Designing a minibinder against a TlpA family protein disulfide reductase

The target is a TlpA family protein disulfide reductase from Bacteroidota, and its sequence may represent one domain of the protein: MTNKIIYTIAFCLLLSFNLQAQQVKLITVSQMESRIKQGKDTTYVINFWATWCKPCVKELPEFERFKMAVKGKPVKVILISTDLKSKLESGVQPFVKSHRLTGEVYLLNEAPNSYNEKISADWSGALPGTLIMKNGKKKFHEAAYTYDELVAAVKQVD

The starting design is a 64-residue minibinder: MFDPKIDYFEDFLKQDVTDIDEIEEMMNEAFEFYFENKDKFTPDQMQRMRRIIRRLNEQRFRLQ

Backbone model:
Amino acid sequence: MTNKIIYTIAFCLLLSFNLQAQQVKLITVSQMESRIKQGKDTTYVINFWATWCKPCVKELPEFERFKMAVKGKPVKVILISTDLKSKLESGVQPFVKSHRLTGEVYLLNEAPNSYNEKISADWSGALPGTLIMKNGKKKFHEAAYTYDELVAAVKQVD
Amino acid sequence: MFDPKIDYFEDFLKQDVTDIDEIEEMMNEAFEFYFENKDKFTPDQMQRMRRIIRRLNEQRFRLQ
């Protein structure tokens, strides 16, 4: 093979890697807490959802719009599915691909009675729910967000 | 009146359903009802709904 053909194949392979579907990783509440402690002066918007949760699915486009609006700002949106771990490959991964969910998407690897109280003492475990945190200040929203509500909520944490 | 719907959710829990899809559909119903009405619940109704939600989540998780 000539060097030109080798470089063409390598370039196409690099492009293929860039087009790979978002891979969903498992996360515990402890790992989530460690992840959000990494950001100094960063606002974390952590949305809890599930593929079977009808109002969650309806609100996800609002969060994708918000991600675009805060690009380049110290605001990070993290989507955490509460689907069963057994549904990772058959449900969650295909859902993330088909709904074009971007950025950080995780599946919660922790039992319900363990995680909801750790995340917010007043959380019933109902979906959707959104945790907004900055520099130790936190607010938990037990309902869906519209885009405008989400913008306002992030400003309140500042 | 919210009590008949809350009774319905509690009756579902008593059936010990083992179909995960059926449990998740019931969770959709419970969450929608909860979010639409929670500002109008009495303290007893709120306590019952929060317990229903917790119990549905537990039942689902046990069946994985």

All structures and effects described here come from computational prediction, not from measurement.

The binder meets the target with its second and third helices. Along helix 2, binder E24, M27, N28 and F31 gather around target W52, while Y34, F35 and K38 reach the target loops carrying A126 and E142. Helix 3 runs past target S124, P112 and N113, and the binder's last residue rests on target L84. Each trial makes replacements in the binder and is compared with the current lead, which at first is the starting design.

Trial 1. The replacements are E to N at position 25 and N to E at position 28. E25 forms a salt bridge with target K54, and N28 lies against that lysine, hydrogen-bonding to its backbone and that of W52. The pair is predicted to be neutral and is not kept. N25 finds no steady partner, while E28 retains the K54 contacts, suggesting that the original salt bridge is dispensable.

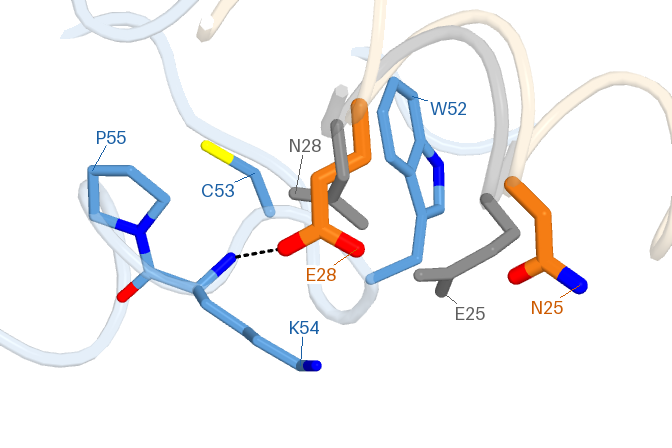
Binder N28E and E25N near target W52 and K54, with old side chains gray, new ones orange and target residues blue. Dashes in these pictures mark polar contacts in a single prediction; the text goes by what most predictions agree on, which may be fewer bonds.

Trial 2. This trial changes M to L at position 27, K to Y at position 38 and N to L at position 57. The original residues touch target W52, E142 and P112, respectively. Together the replacements are predicted to impair binding, so they are dropped. L27 stays on W52, Y38 hydrogen-bonds to E142 without a salt bridge, and L57 shifts to W52 and G125. Lost charge pairing or the shift at 57 could be responsible.

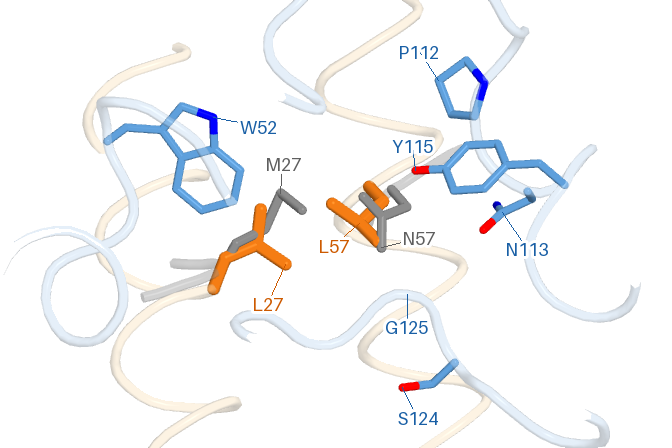
Binder N57L and M27L with target W52, P112 and G125.

Trial 3. Two phenylalanines enter: Y to F at position 34 and R to F at position 50. Y34 touches target S124 and A126 and hydrogen-bonds to E142; R50 touches S124 and bonds to the D122 backbone. The change is predicted to be harmless, and the current lead stands. Both hydrogen bonds disappear, but F34 stays on S124 and A126 while F50 covers D122 through S124, so packing may compensate.

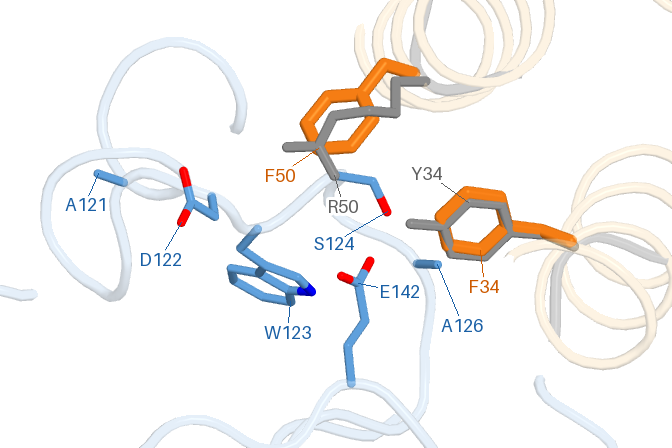
Binder R50F and Y34F with target D122, W123, S124, A126 and E142.

Trial 4. Helix 3 takes N to L at position 57 and F to K at position 61. Both original residues rest on target P112, and F61 also on A111. The result is a predicted loss, and neither is kept. L57 moves against G125 and makes a backbone hydrogen bond to N113, while K61 keeps only P112. As in trial 2, binder I20 leaves target L84 and binder I53 leaves G125, hinting that leucine at 57 disturbs how the helices sit.

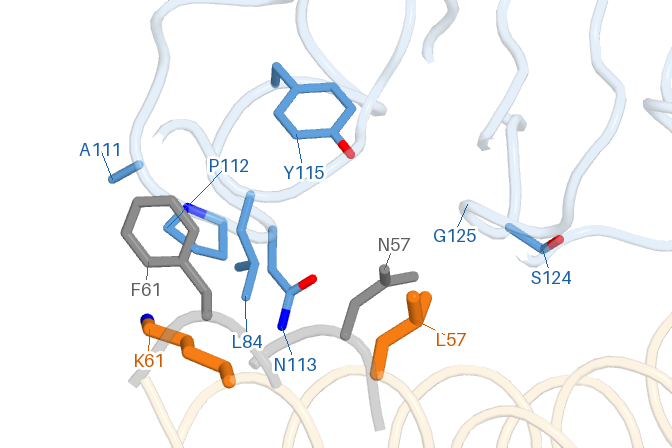
Binder F61K and N57L with target A111, P112, N113 and G125.

Trial 5. Next come E to Q at position 25, which pairs with target K54, and R to L at position 54, which leans on target N113. Predicted binding is essentially unchanged, as is the current lead. Q25 has no lasting contact, and L54 settles on target P112. Once again, the charge at binder position 25 appears unnecessary.

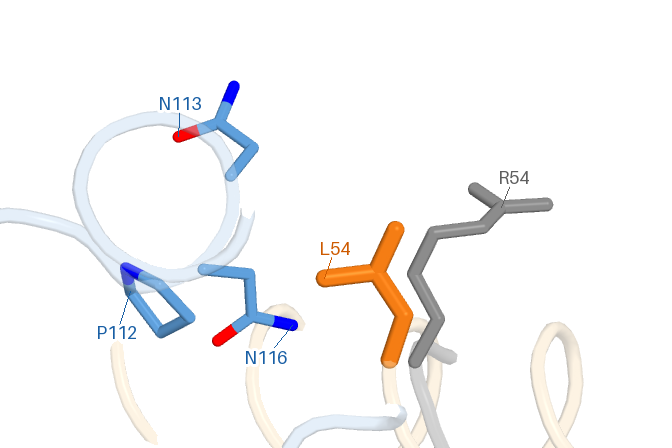
Binder R54L with target P112, N113 and N116.

Trial 6. The replacements are M to W at position 27, which sits against target W52, and R to S at position 50, which reaches target D122 and S124. The pair is predicted to be strongly deleterious and is discarded. The binder can no longer be placed reliably, so there are no new contacts to read. Because R50 proved replaceable in trial 3, crowding by the large tryptophan is a plausible cause, though serine may contribute.

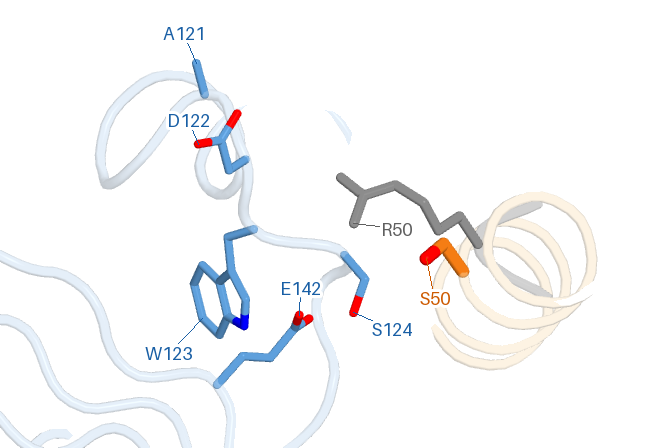
Binder R50S with target D122, W123 and S124.

Trial 7. This trial combines N to I at position 28 with F to M at position 31. N28 bonds to the target backbone at W52 and K54, and F31 nestles among target W52, A126 and L127. The combination is predicted to be neutral and is set aside. I28 trades hydrogen bonds for contact with W52, and M31 keeps the phenylalanine's partners. A flexible nonpolar chain seems able to stand in for the ring.

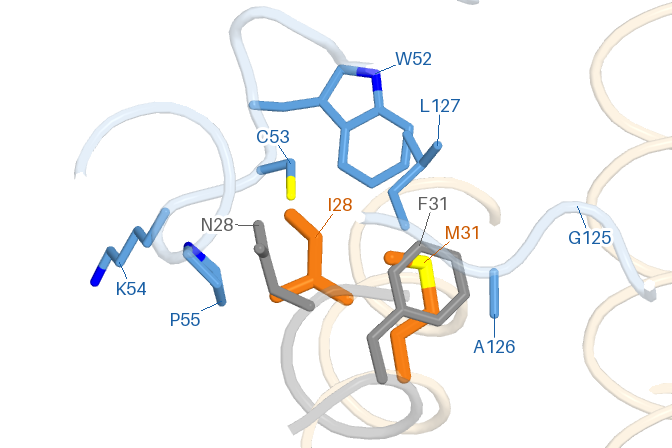
Binder F31M and N28I with target W52, K54, A126 and L127.

Trial 8. The binder receives E to R at position 24, F to L at position 31 and Q to N at position 64. E24 touches and hydrogen-bonds to target W52, F31 spans W52, A126 and L127, and Q64 touches L84. A large predicted loss follows, and the set is dropped. R24 stays on W52 without the hydrogen bond, and N64 stays on L84. L31 touches P55 and A126 but loses W52 and L127, so branched leucine may fit this hollow less well than methionine. The arginine could also be responsible.

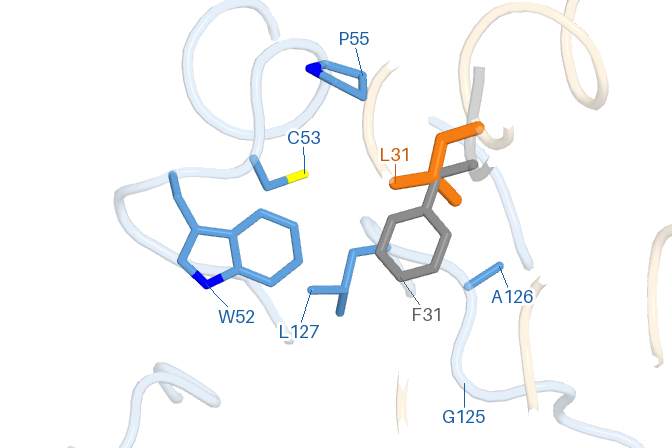
Binder F31L with target W52, P55, A126 and L127.

Trial 9. Here the replacements are I to T at position 53, which lies across target S124, G125 and A126, and Q to A at position 64, beside target L84. They are expected to hurt and are not carried forward. Both new residues keep the same partners, so their contacts explain little. Threonine may put a polar hydroxyl where a nonpolar surface suits the loop better, but the alanine's share is unknown.

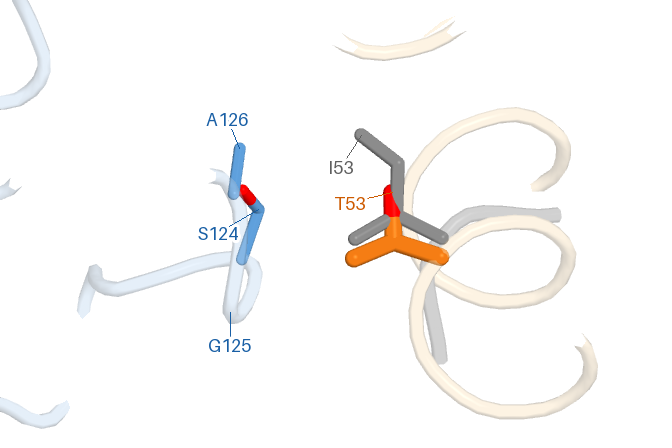
Binder I53T with target S124, G125 and A126.

Trial 10. This trial makes M to G at position 27, Y to L at position 34 and R to E at position 54. M27 touches target W52, Y34 touches S124, A126 and E142, and R54 touches N113. The set is predicted to be harmless, leaving the current lead in place. G27 loses steady contact, L34 only grazes its neighbors, and E54 turns to S124. None of the three original side chains appears essential.

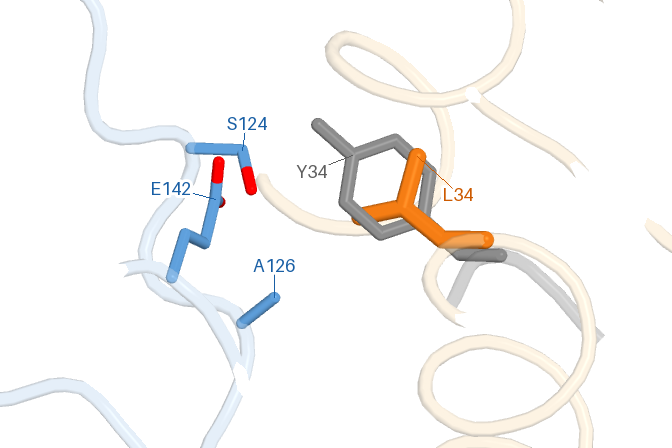
Binder Y34L with target S124, A126 and E142.

Trial 11. The replacements are N to D at position 28, R to Q at position 50 and E to H at position 58. The outgoing residues hydrogen-bond to the target at W52 and K54, at D122, and at N113, respectively. No net effect on binding is predicted, and the current lead remains. D28 gains a salt bridge with target K54, whereas Q50 just brushes S124 and H58 has no stable partner. The new charge pair may offset those losses, or all may matter little.

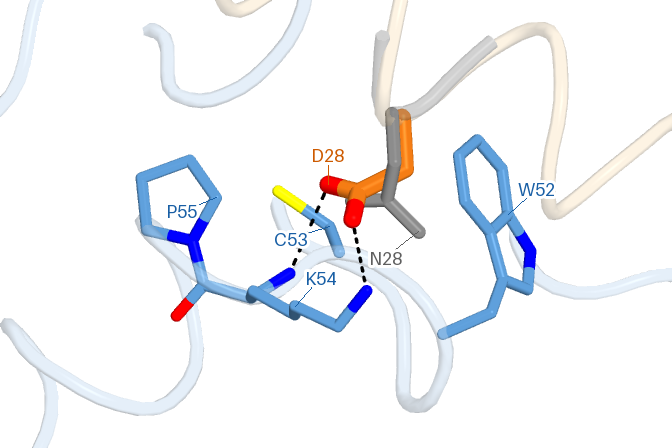
Binder N28D with target W52, C53 and K54.

Trial 12. This set is N to G at position 28, F to H at position 35 and N to D at position 57. N28 contacts target W52 and K54, F35 covers A126 through P128 plus E142 and A143, and N57 touches P112. The outcome is predicted to be neutral, and nothing is kept. G28 makes scant contact and D57 stays on P112. H35 hydrogen-bonds to the backbone of L127, P128 and E142, which may make up for its more polar ring.

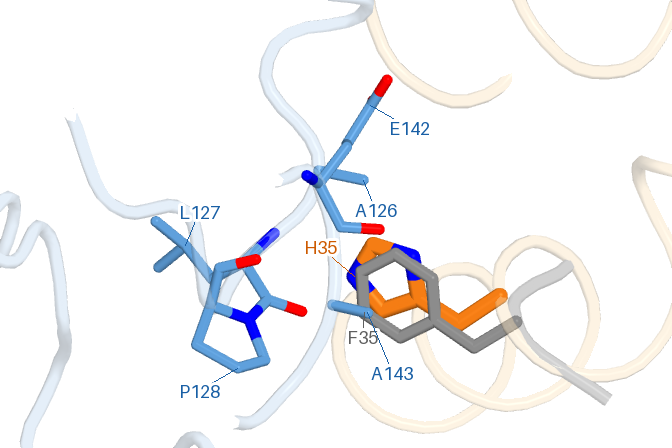
Binder F35H with target L127, P128 and E142.

Trial 13. Two earlier replacements meet: E to R at position 24, a hydrogen-bond partner of target W52, and F to H at position 35, between target A126 and A143. This pairing is predicted to be harmful and is dropped. R24 again touches W52 without bonding, while H35 now reaches only E142 and A143 and makes no hydrogen bonds. Arginine at 24 is the likelier cause, since it also features in trial 8 and histidine was tolerated in trial 12.

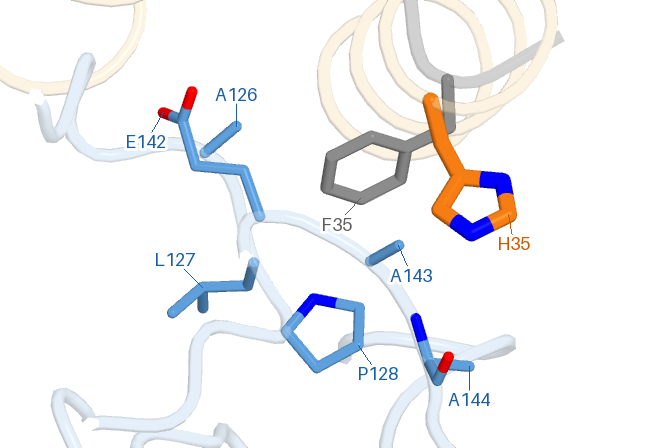
Binder F35H with target A126, L127, E142 and A143.

Trial 14. The replacements are F to I at position 35 and Q to D at position 64. F35 spans the target's A126 and E142 loops, and Q64 rests on target L84. The pair is predicted to improve binding, and this design becomes the current lead. I35 fits against A126, E142 and A143, while D64 keeps L84 and adds a hydrogen bond to S86. A compact nonpolar group between the loops or the new terminal bond could explain the gain.

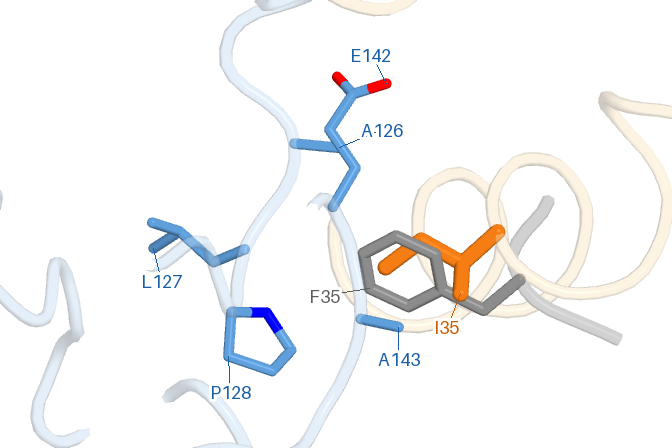
Binder F35I with target A126, E142 and A143.

Trial 15. The design carrying I35 and D64 receives F to Y at position 31, R to Q at position 50 and E to L at position 58. F31 touches target W52, A126 and L127, R50 bonds to D122, and E58 bonds to N113. The set is predicted to be neutral and is not adopted. Y31 keeps the same partners, Q50 grazes S124, and L58 meets P112. The hollow around binder position 31 apparently has room for a hydroxyl.

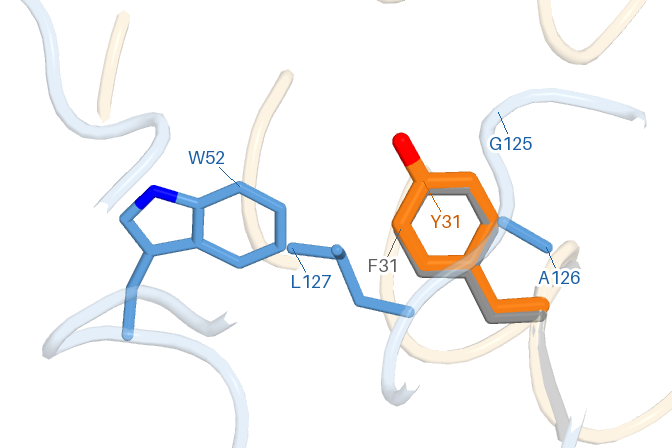
Binder F31Y with target W52, A126 and L127.

Trial 16. This trial makes R to W at position 60 and D to K at position 64. R60 lies on target W52 and L84 and bonds to the T82 backbone, while D64 touches L84 and bonds to S86. The change is expected neither to help nor to hurt, so the current lead holds. W60 spreads over W52, D83, L84 and P112, and K64 makes only faint contact. Broader packing may balance the lost hydrogen bonds.

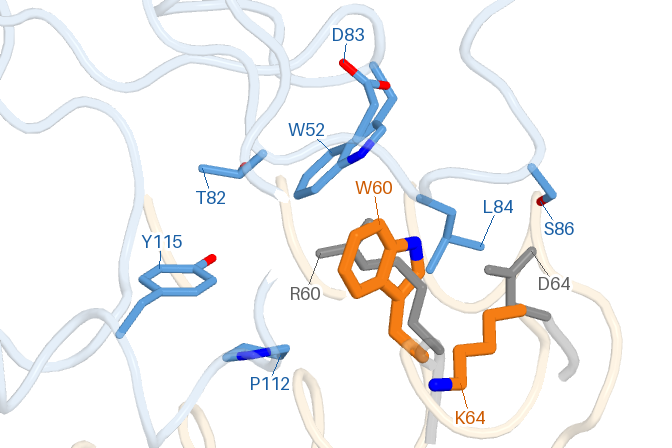
Binder R60W and D64K with target W52, D83, L84, S86 and P112.

Trial 17. Helix 3 takes N to H at position 57, R to L at position 60 and F to L at position 61. In the current lead, N57 bonds to target Y115, R60 contacts W52, T82 and L84, and F61 touches L84 and P112. These replacements are predicted to be harmless but are not kept. H57 touches P112 and bonds to the G125 backbone, L60 keeps L84, and L61 keeps P112. This end of the helix seems to accept smaller nonpolar residues at 60 and 61.

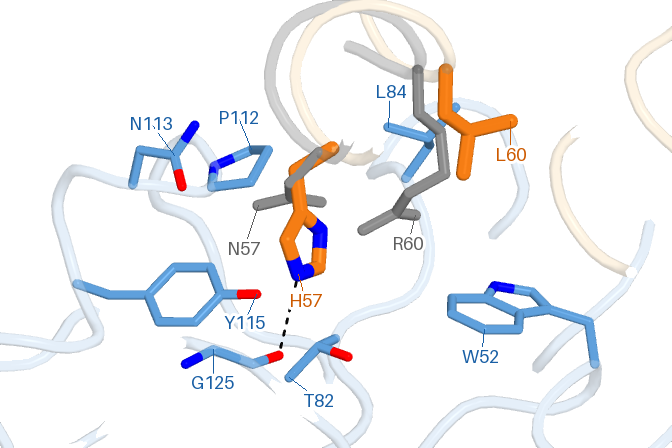
Binder R60L and N57H with target W52, L84, P112, Y115 and G125.

Trial 18. The replacements are N to D at position 28, I to V at position 53 and R to H at position 60. N28 bonds to the target backbone at W52 and K54, I53 touches S124 and G125, and R60 contacts W52, T82 and L84. The result is a predicted gain, and all three join the current lead. D28 forms a salt bridge with K54, V53 reaches A126 as well as S124 and G125, and H60 rests on W52 and L84. Charge pairing and a closer fit may both contribute, although D28 brought no net predicted gain with different companions in trial 11.

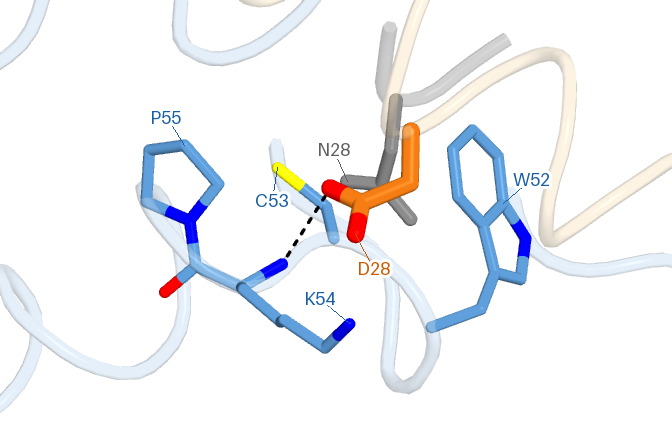
Binder N28D with target W52, C53 and K54.

The best design overall comes from trial 18 and differs from the start by D28, I35, V53, H60 and D64. Its interface is confidently modelled, and it is predicted to bind better than the starting design: MFDPKIDYFEDFLKQDVTDIDEIEEMMDEAFEFYIENKDKFTPDQMQRMRRIVRRLNEQHFRLD

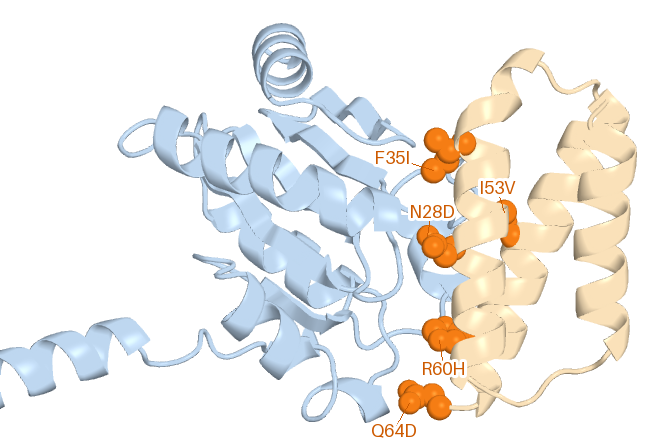
The final complex, with the target pale blue, the binder pale orange and side chains that differ from the start as orange spheres.

The predictions favor a nonpolar center over target W52 and the S124 to L127 loop, carried by binder positions 31, 35 and 53. Position 31 accepts phenylalanine, tyrosine or methionine, each reaching W52, A126 and L127. The best design places compact, branched side chains at 35 and 53, and rings at 60 and 61 to cover target W52, L84 and P112.

Around that center, the predictions favor aspartate at binder position 28 facing target K54, aspartate at 64 near target S86, lysine at 38 paired with target E142, and a polar residue at 57. Binder positions 25, 34, 50, 54 and 58 tolerate substantial changes. The replacements to avoid are arginine at 24 and leucine at 57, which recur in predicted losses, and more tentatively tryptophan at 27, leucine at 31 and threonine at 53. Since every trial combines replacements, these preferences remain inferences about the individual residues.